The binder, an antibody Fv, covered a surface of the ribonuclease VapC made of helices and their adjoining loops, where aromatic and small nonpolar side chains lay among charged ones. All structures and binding effects described here were computed rather than measured, and may be mistaken.

Target sequence: MGEGFLIDTNILIYYLADAMPEEELPKVEEILRKSFNVSIITKIEFLGWKGHTLEGFEKSKELISFAHVIPLTDEIADIAIELRRKVKVKLPDAVIAATALRHNLTLVTKNVKDFEKIEGLRIYNPFEKVDKRC

Starting design: VH: EVQLQQSGVELVRAGSSVKMSCKASGYTDIDGATNWVKQRPGQGLEWIGYNEIGTGAATYNEKFKGKTTLTVDKSSNTAYMQLRSLTSEDSAVYFCARFNQRRNSKYKIYWGQGTTLTVSS VL: DIQMTQIPSSLSASLGDRVSISCRASQDVDDFVNWYQQKPDGTIKLLIYFADNLQSGVPSRFSGSGSGTDYSLTISNLEQEDIATYFCQQFDDPPMTFGGGTKLEIK

A model of the two together, with the target as the first chain:
């Protein structure tokens, strides 16, 4: 019964570009092996990113093929509705957060500020610098 | 280490065409894209497009579609840019840059030294 | 096309100074911003990628920051070798576009 994770779009892009912090790369790779969950929104954003080359797009399709893609269910939509009424959050982010909340997953993201106001959401930021808190 | 060696200075007449090269050495990775960038004297940088080494596919900035043709020779690991119907507006330094998106490689962008093109009327 | 507005266009500072260069995108570019240095001889190299990641071999006195539409390059403890023109670039939405550049001179 290990901790479950939901991966945000930019983490996948950074991972494929070899732009992840060296210290955190082993943990990110463990997450991808054991708890590779993404929202359907993340799949759309990741594969729909106009910045991909043709080769980059094919590699991205391959990577996402290993993911558990969580659909936008009515239950998730209801949570996202509540979130958007309580805090200022963009629609894609509200769905991603609602997906993590519904399935009790820790959101893996660099964009802590976009999500920090959401009560009950656990966040892992691989880009946070190590300090004495750790 | 990767080096991008661009072809030498070009002095050409208006109305003609020119083809310049960008050869990668010290690098056997067939993946990635060679980007081309224009810099007019004393001015900023303008993206022309890129050519994917593996597939040969080219993607262009709309501003340059009628002006440029991007090709690649995989066997020599060399990218080419042809400019046609040259005018004085085409006088510039042209850079190539190689972007690499391979998993497990460090994120790296390598720049060539630039090719100076002067178009005479 | 995403417009990258870079300020200032030129900058004069003393050795040891700390300077910052600003780049504003016409829309949110999700940290897909690189910073480049062009030396007086025309050579270009990458300094910062994905807004705030320092390229290997670049001195730690260079740093990047920002998010959304607003990005900065900061150079601390200026050295003579830092005389160059600096460019930001977005790669979120093609065509890839550059800021107008900042020419740094040291007095």
């Amino acid at each position: 019964m290990g901790e479950g994770f939901l991966i945000d779009t930019n983490i996948l892009i950074y991972y494929l570009a070899d732009a992840m912090p060296e210290e955190e790369l082993p943990k990110v790779e463990e997450i991808l092996r054991k708890s590779f969950n993404v929202s359907i929104i993340t799949k759309i954003e990741f594969l729909g990113w106009k910045g991909h080359t043709l080769e980059g797009f094919e590699k991205s399709k391959e990577l996402i093929s290993f993911a558990h893609v969580i659909p936008l269910t009515d239950e998730i939509a209801d949570i996202a509705i509540e979130l958007r009424r309580k805090v200022k959050v963009k629609l894609p982010d509200a769905v991603i957060a609602a997906t993590a909340l519904r399935h009790n997953l820790t959101l893996v993201t660099k964009n802590v500020k976009d999500f920090e106001k959401i009560e009950g959401l656990r966040i892992y930021n691989p880009f946070e610098k190590v300090d004495k808190r750790c | 280490e990767v080096q991008l060696q661009q072809s030498g200075v070009e002095l050409v007449r208006a109305g003609s065409s020119v083809k310049m090269s960008c050869k990668a050495s010290g690098y056997t990775d067939i993946d990635g894209a060679t980007n081309w960038v224009k810099q007019r004297p004393g001015q900023g940088l303008e993206w022309i497009g890129y050519n994917e080494i593996g597939t040969g596919a080219a993607t262009y900035n709309e501003k340059f579609k009628g002006k440029t043709t991007l090709t690649v020779d995989k066997s020599s690991n060399t990218a080419y840019m042809q400019l046609r119907s040259l005018t004085s507006e085409d006088s510039a330094v042209y850079f190539c840059a190689r972007f690499n998106q391979r998993r497990n490689s460090k994120y790296k962008i390598y720049w060539g030294q630039g090719t100076t093109l002067t178009v005479s009327s | 096309d995403i417009q990258m507005t870079q300020i200032p266009s030129s900058l004069s500072a003393s050795l040891g100074d700390r300077v910052s260069i600003s780049c504003r995108a016409s829309q949110d570019v999700d940290d897909f911003v690189n910073w480049y240095q062009q030396k007086p001889d025309g050579t270009i190299k990458l300094l910062i990628y994905f807004a705030d990641n320092l390229q290997s071999g670049v001195p730690s006195r260079f740093s990047g920051s920002g998010s959304g539409t607003d990005y900065s390059l900061t150079i601390s403890n200026l050295e003579q070798e830092d005389i160059a023109t600096y460019f930001c670039q977005q790669f979120d939405d093609p065509p890839m576009t550059f800021g107008g550049g900042t020419k740094l001179e040291i007095k």

Residues are numbered sequentially along each chain, without an antibody numbering scheme. Binder residues are marked heavy or light, and all others belong to the target. At the start, the heavy chain lay against Thr53, Leu54 and Glu55 and reached across to Tyr15 and Ala17. The light chain touched Ile13, Tyr14, Ala19, Trp49 and several lysines.

The first trial changed heavy phenylalanine 99 to arginine and light aspartate 93 to glutamate, and the predicted effect on affinity was beneficial. Heavy Phe99 had made no steady contact, whereas the longer arginine packed against Ala17 and hydrogen-bonded to its backbone. Light Glu93 kept the salt bridge to Lys50 and added packing against it. Light Asp92 gained a backbone hydrogen bond with Gly51, while heavy Arg103 lost its salt bridge to Glu29. Greater reach may have helped at either position, and both mutations were carried forward.

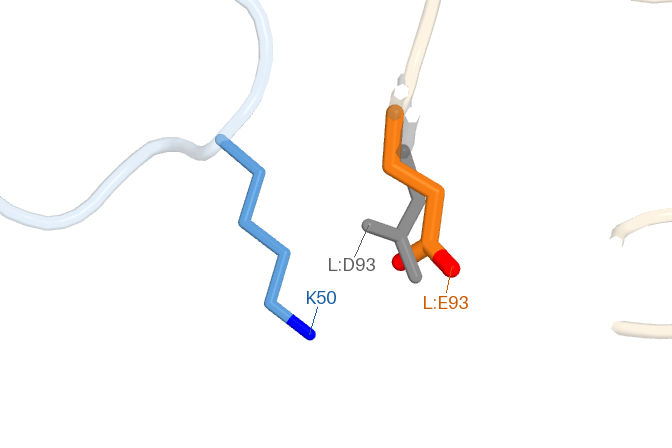
Light aspartate 93 to glutamate beside Lys50, with the old side chain in gray, the new one in orange and target residues in blue. Only one of the repeated predictions is pictured each time, with dashes for its possible hydrogen bonds; the discussion ignores those that don't recur across predictions.

Heavy threonine 55 to tyrosine was, in a word, neutral for predicted binding. The threonine had no steady partner, and the ring lay against Leu54, Glu55 and Glu58. This largely acidic patch may have offered little reward for an aromatic group. The mutation was not kept.

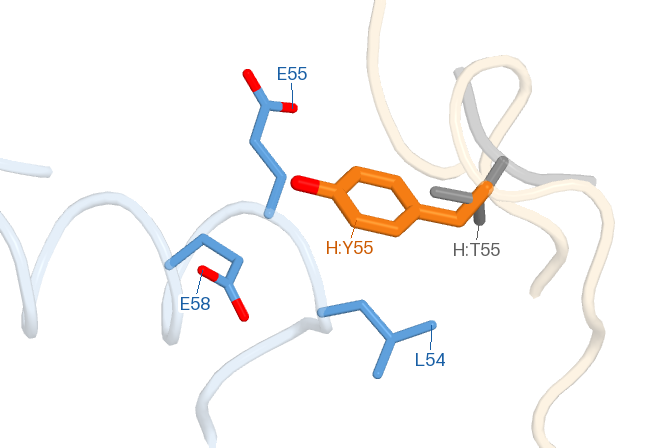
Heavy threonine 55 to tyrosine, with Leu54, Glu55 and Glu58.

Binding with heavy glutamine 101 to alanine and light proline 94 to alanine was predicted to worsen sharply. Heavy Gln101 had only grazed Glu55, and light Pro94 had packed against Lys50. The variant could not be placed reliably on the target, so its contacts were unknown. Losing the proline may have loosened its loop, but the mutations were not separated, and both were dropped.

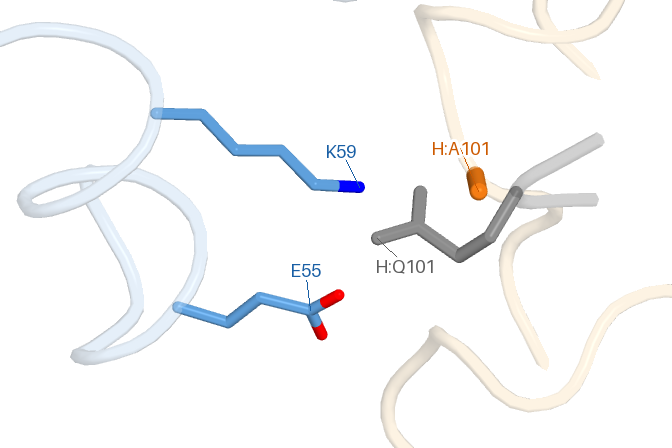
Heavy glutamine 101 to alanine, with Glu55 and Lys59, the variant laid onto the earlier design's pose.

The expected effect of heavy glutamate 52 to serine with light phenylalanine 32 to valine was strongly detrimental. Despite the like charge of nearby Glu55, heavy Glu52 had packed against Thr53 and Leu54 and hydrogen-bonded to the backbone of Leu54 and Glu55. Serine made only a hydrogen bond to Glu55. Light Phe32 had spanned Asn10, Ile13 and Trp49, but valine reached only Trp49, which light Phe91 no longer packed against. Either shortening could have been costly, and neither was kept.

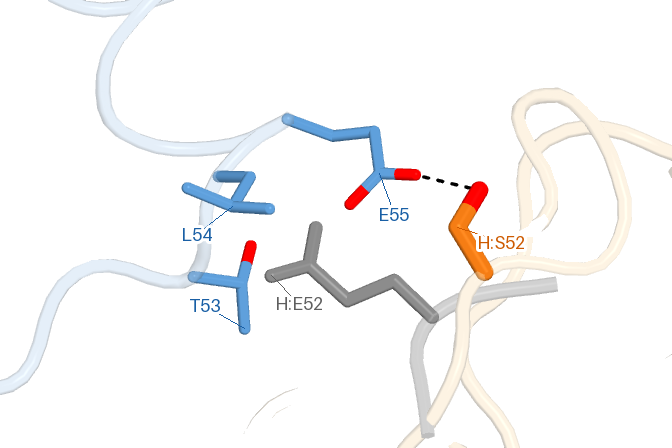
Heavy glutamate 52 to serine, with Thr53, Leu54 and Glu55.

For heavy alanine 33 to proline with light aspartate 52 to asparagine, the prediction in one word was worse. The proline, like the alanine, scarcely met Thr53, and heavy Glu52 shifted its packing from Thr53 to Glu55. Light Asn52 reduced a salt bridge with Lys110 to a hydrogen bond. The lost charge pairing or a constrained heavy-chain backbone might have been responsible. The pair was discarded.

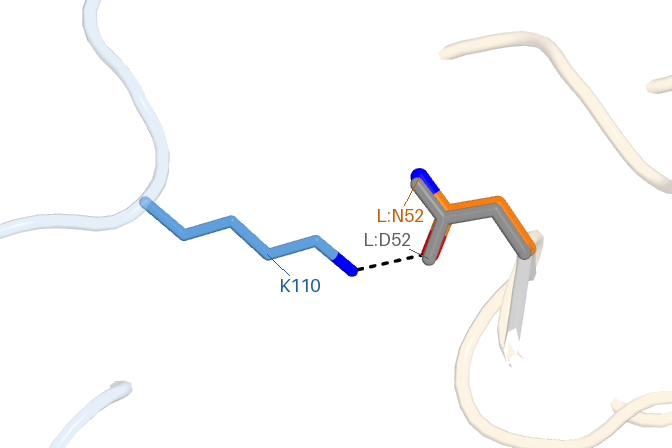
Light aspartate 52 to asparagine, with Lys110.

Modelled binding with heavy tyrosine 107 to aspartate weakened. The tyrosine had packed against Ala17 and Ala19, and its backbone had hydrogen-bonded to that of Asp18. Aspartate held no steady contact, and heavy Lys106 also lost its hold on Glu22. A short acid was probably a poor cover for two alanines flanking another acid. The tyrosine stayed.

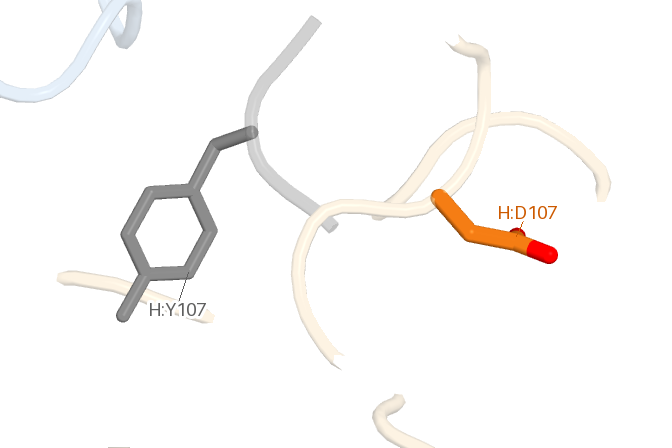
Heavy tyrosine 107 to aspartate, with the old binder laid onto the new pose and no target residue near enough to be drawn.

The next trial changed heavy aspartate 31 to histidine and heavy glycine 32 to histidine, with a detrimental effect on predicted affinity. Heavy Asp31 had packed against Glu55, and the backbone of heavy Gly32 had hydrogen-bonded to it. Both histidines made only marginal contact there. Removing a like charge thus brought no net benefit in this pair, perhaps because the bulkier rings fitted poorly. Neither was retained.

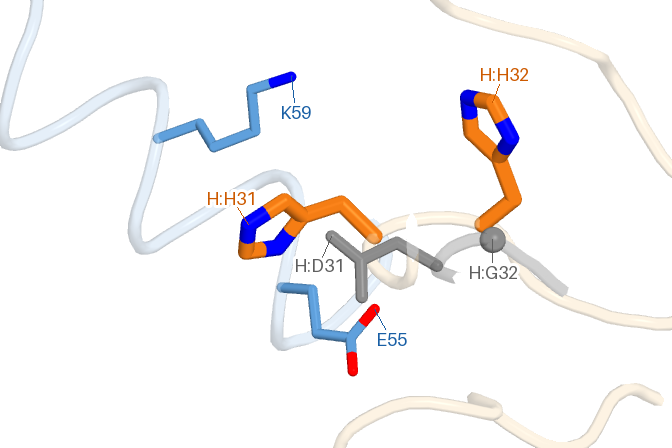
Heavy aspartate 31 to histidine and heavy glycine 32 to histidine, with Glu55 and Lys59.

Light phenylalanine 50 to methionine with light phenylalanine 91 to leucine could be summed up as worse for computed binding. Light Phe50 had covered Tyr14, Ala17 and Ala19. Methionine packed against Tyr14 alone, although its backbone hydrogen-bonded to Lys110. Light Leu91 only brushed Trp49 and Gly51, where the phenylalanine had packed against Trp49. Nonpolar character alone apparently could not replace these flat rings, and both were restored.

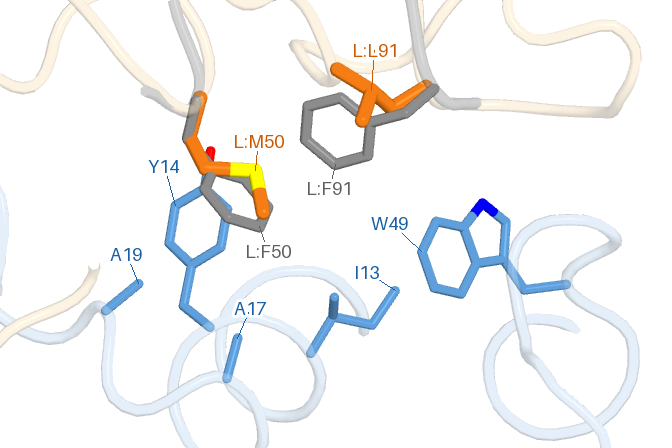
Light phenylalanine 50 to methionine and light phenylalanine 91 to leucine, with Ile13, Tyr14, Ala17, Ala19 and Trp49.

Binding with heavy glycine 32 to serine and heavy lysine 106 to glycine was predicted to improve. Heavy Ser32 gave up the backbone hydrogen bond to Glu55, and heavy Gly106 gave up the lysine's packing and salt bridge with Glu22. In exchange, the backbones of heavy Gly106 and heavy Ser105 hydrogen-bonded to Asp18. Glycine may have let the loop settle around that aspartate, although its contribution was not isolated. Both mutations entered the best design so far.

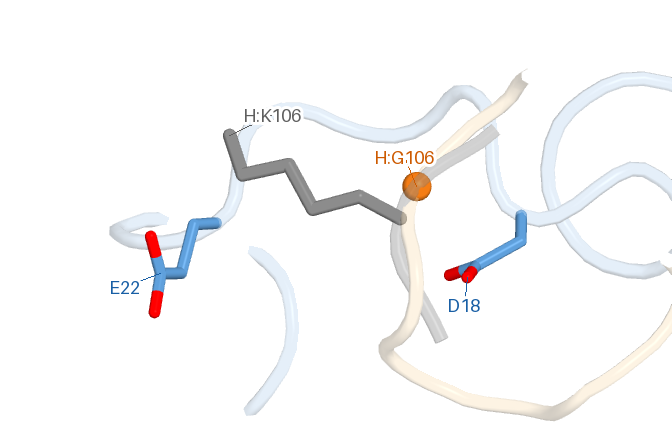
Heavy lysine 106 to glycine, with Asp18 and Glu22.

On this new background, heavy threonine 55 to tyrosine was tried again, and no appreciable effect on affinity was expected. The ring packed against Leu54 and Glu55 where threonine had lacked steady contact, and heavy Glu52 gained a hydrogen bond to Thr53. As before, added contact brought no clear advantage, and the threonine remained.

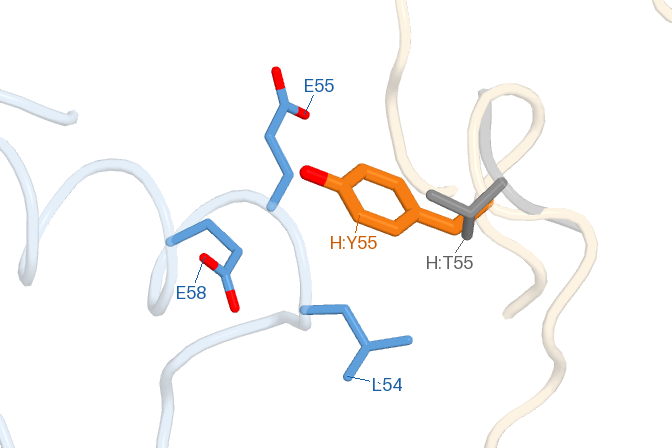
Heavy threonine 55 to tyrosine on the updated design, with Leu54, Glu55 and Glu58.

Light phenylalanine 32 to leucine was, put briefly, worse for predicted binding. Like the earlier valine, leucine kept Trp49 but lost Asn10 and Ile13. Light Asp30 also lost its hydrogen bond to Asn10, and light Phe91 its packing against Trp49. This single mutation suggested that the ring both bridged the site and supported its neighbors. It was not adopted.

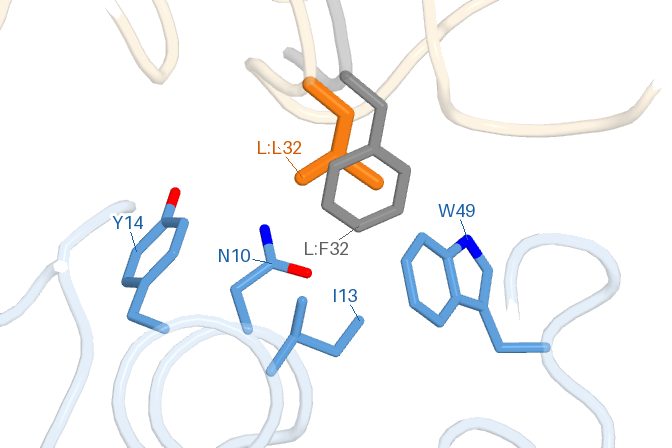
Light phenylalanine 32 to leucine, with Asn10, Ile13, Tyr14 and Trp49.

Computed binding with light phenylalanine 91 to tyrosine and light aspartate 92 to serine fell markedly. Light Tyr91 merely skimmed Trp49 and Gly51, perhaps because its hydroxyl was hard to accommodate. Light Ser92 kept a backbone hydrogen bond to Trp49 but lost the aspartate's side-chain bond to it and the backbone bond with Gly51. Light Asp30 also let go of Asn10. Both mutations eroded contact with Trp49, and both were dropped.

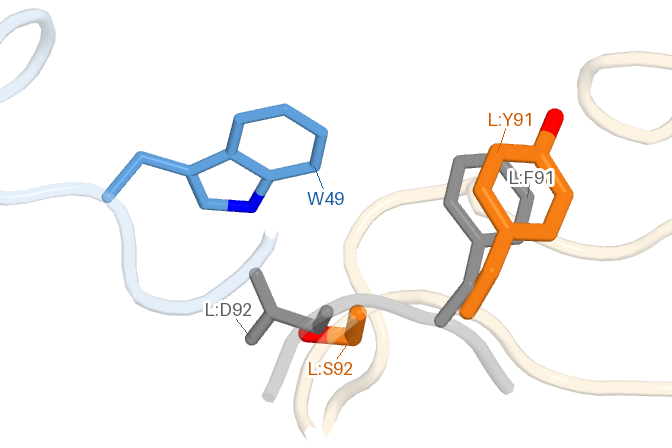
Light phenylalanine 91 to tyrosine and light aspartate 92 to serine, with Trp49.

The predicted effect on affinity of light aspartate 28 to tryptophan was beneficial. A salt bridge with Lys90 gave way to a glancing contact, so the tryptophan's own interactions did not explain the result. Elsewhere, light Asp31 gained packing and a hydrogen bond with Tyr14, and heavy Arg103 a hydrogen bond to the backbone of Tyr15, while light Asp30 lost its bond to Asn10. The benefit may have come from a small repositioning of the binder. The mutation was carried forward.

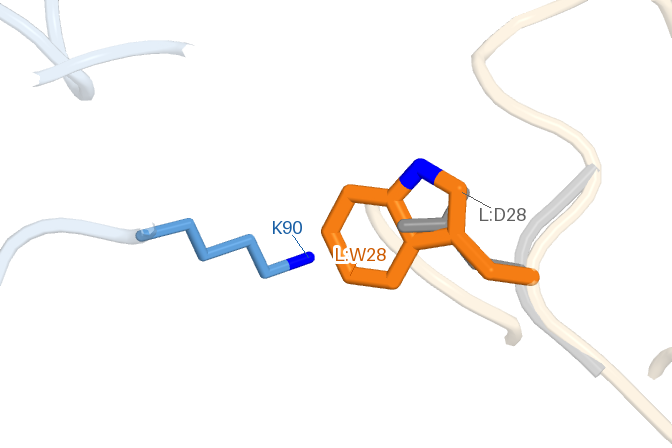
Light aspartate 28 to tryptophan, with Lys90.

In a word, heavy asparagine 104 to tryptophan with light aspartate 92 to histidine was predicted to be worse. Heavy Trp104 preserved the backbone hydrogen bond to Asp18 and added packing against Tyr15 and Leu25, but heavy Arg103 lost its contacts with Tyr15. Light His92, like serine before it, kept only the backbone bond to Trp49, and light Phe91 lost its packing there. The losses apparently outweighed the new packing and a restored bond from light Asp30 to Asn10. Neither mutation was kept.

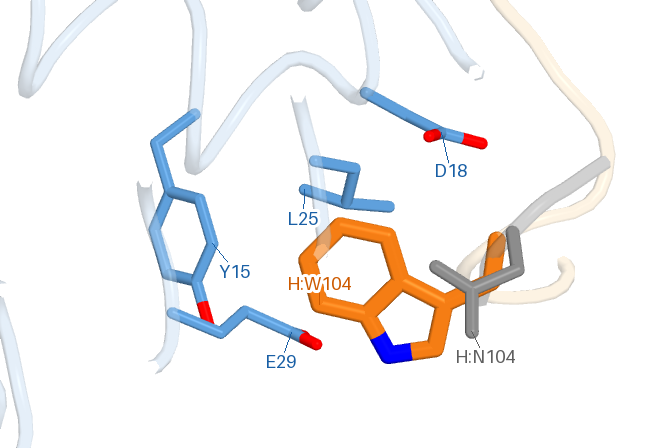
Heavy asparagine 104 to tryptophan, with Tyr15, Asp18, Leu25 and Glu29.

Binding with light phenylalanine 32 to glycine was predicted to worsen greatly. Without a side chain, the position lost Asn10, Ile13 and Trp49, and light Asp31 lost its contacts with Tyr14 and Lys110. The larger drop than with leucine was consistent with a need to fill this space. The phenylalanine stayed.

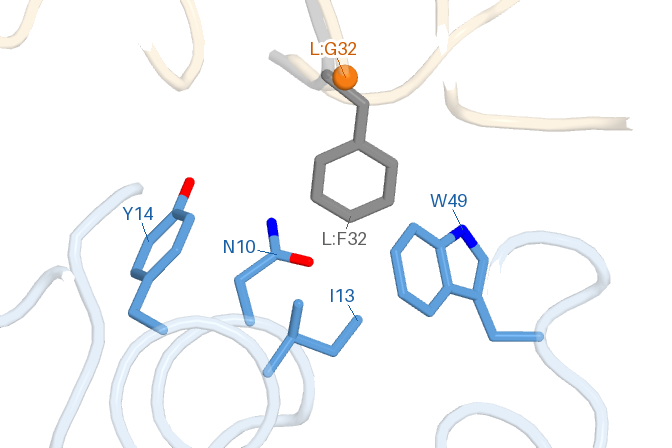
Light phenylalanine 32 to glycine, with Asn10, Ile13, Tyr14 and Trp49.

The best design overall carried heavy Ser32, Arg99 and Gly106 with light Trp28 and Glu93. It was predicted to bind far better than the start, and its interface was modelled with confidence.

Final design: VH: EVQLQQSGVELVRAGSSVKMSCKASGYTDIDSATNWVKQRPGQGLEWIGYNEIGTGAATYNEKFKGKTTLTVDKSSNTAYMQLRSLTSEDSAVYFCARRNQRRNSGYKIYWGQGTTLTVSS VL: DIQMTQIPSSLSASLGDRVSISCRASQWVDDFVNWYQQKPDGTIKLLIYFADNLQSGVPSRFSGSGSGTDYSLTISNLEQEDIATYFCQQFDEPPMTFGGGTKLEIK

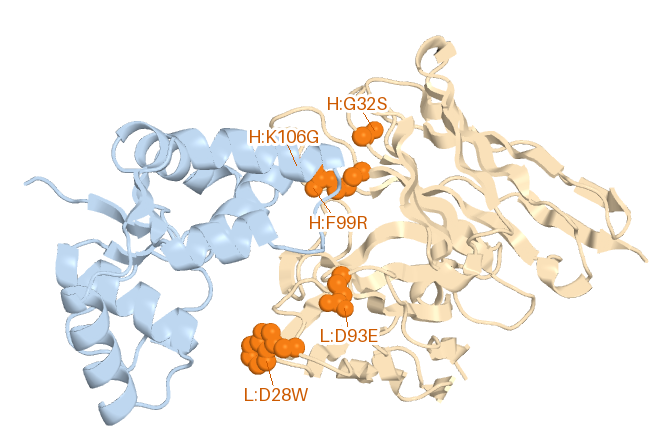
The whole final complex, with the target in pale blue, the binder in pale orange and the side chains that differ from the start as orange spheres.

The predictions favored aromatic cover for the target's nonpolar patches. The clearest cases, supported by single mutations, were light Phe32 across Asn10, Ile13 and Trp49, and heavy Tyr107 over Ala17 and Ala19. Paired mutations also pointed to phenylalanine at light 50, against Tyr14 and the same alanines, and at light 91, against Trp49.

Among polar contacts, the favored design wrapped the backbone of heavy residues 104 to 107 around Asp18, with glycine at heavy 106, and reached the backbone of Ala17 and Tyr15 with heavy Arg99 and Arg103. It held Trp49 and Gly51 with light Asp92, and the backbone of Leu54 and Glu55 with heavy Glu52. Acids at light 31, 52 and 93 and heavy 31 met Lys110, Lys50 and Lys59, although the salt bridges to Glu22 and Lys90 appeared dispensable.

The predictions argued against shrinking light Phe32 or putting an acid at heavy 107 and, less directly, against replacing light Phe91, light Asp92 or heavy Glu52. A larger ring at heavy 55 added contact without any expected gain in affinity.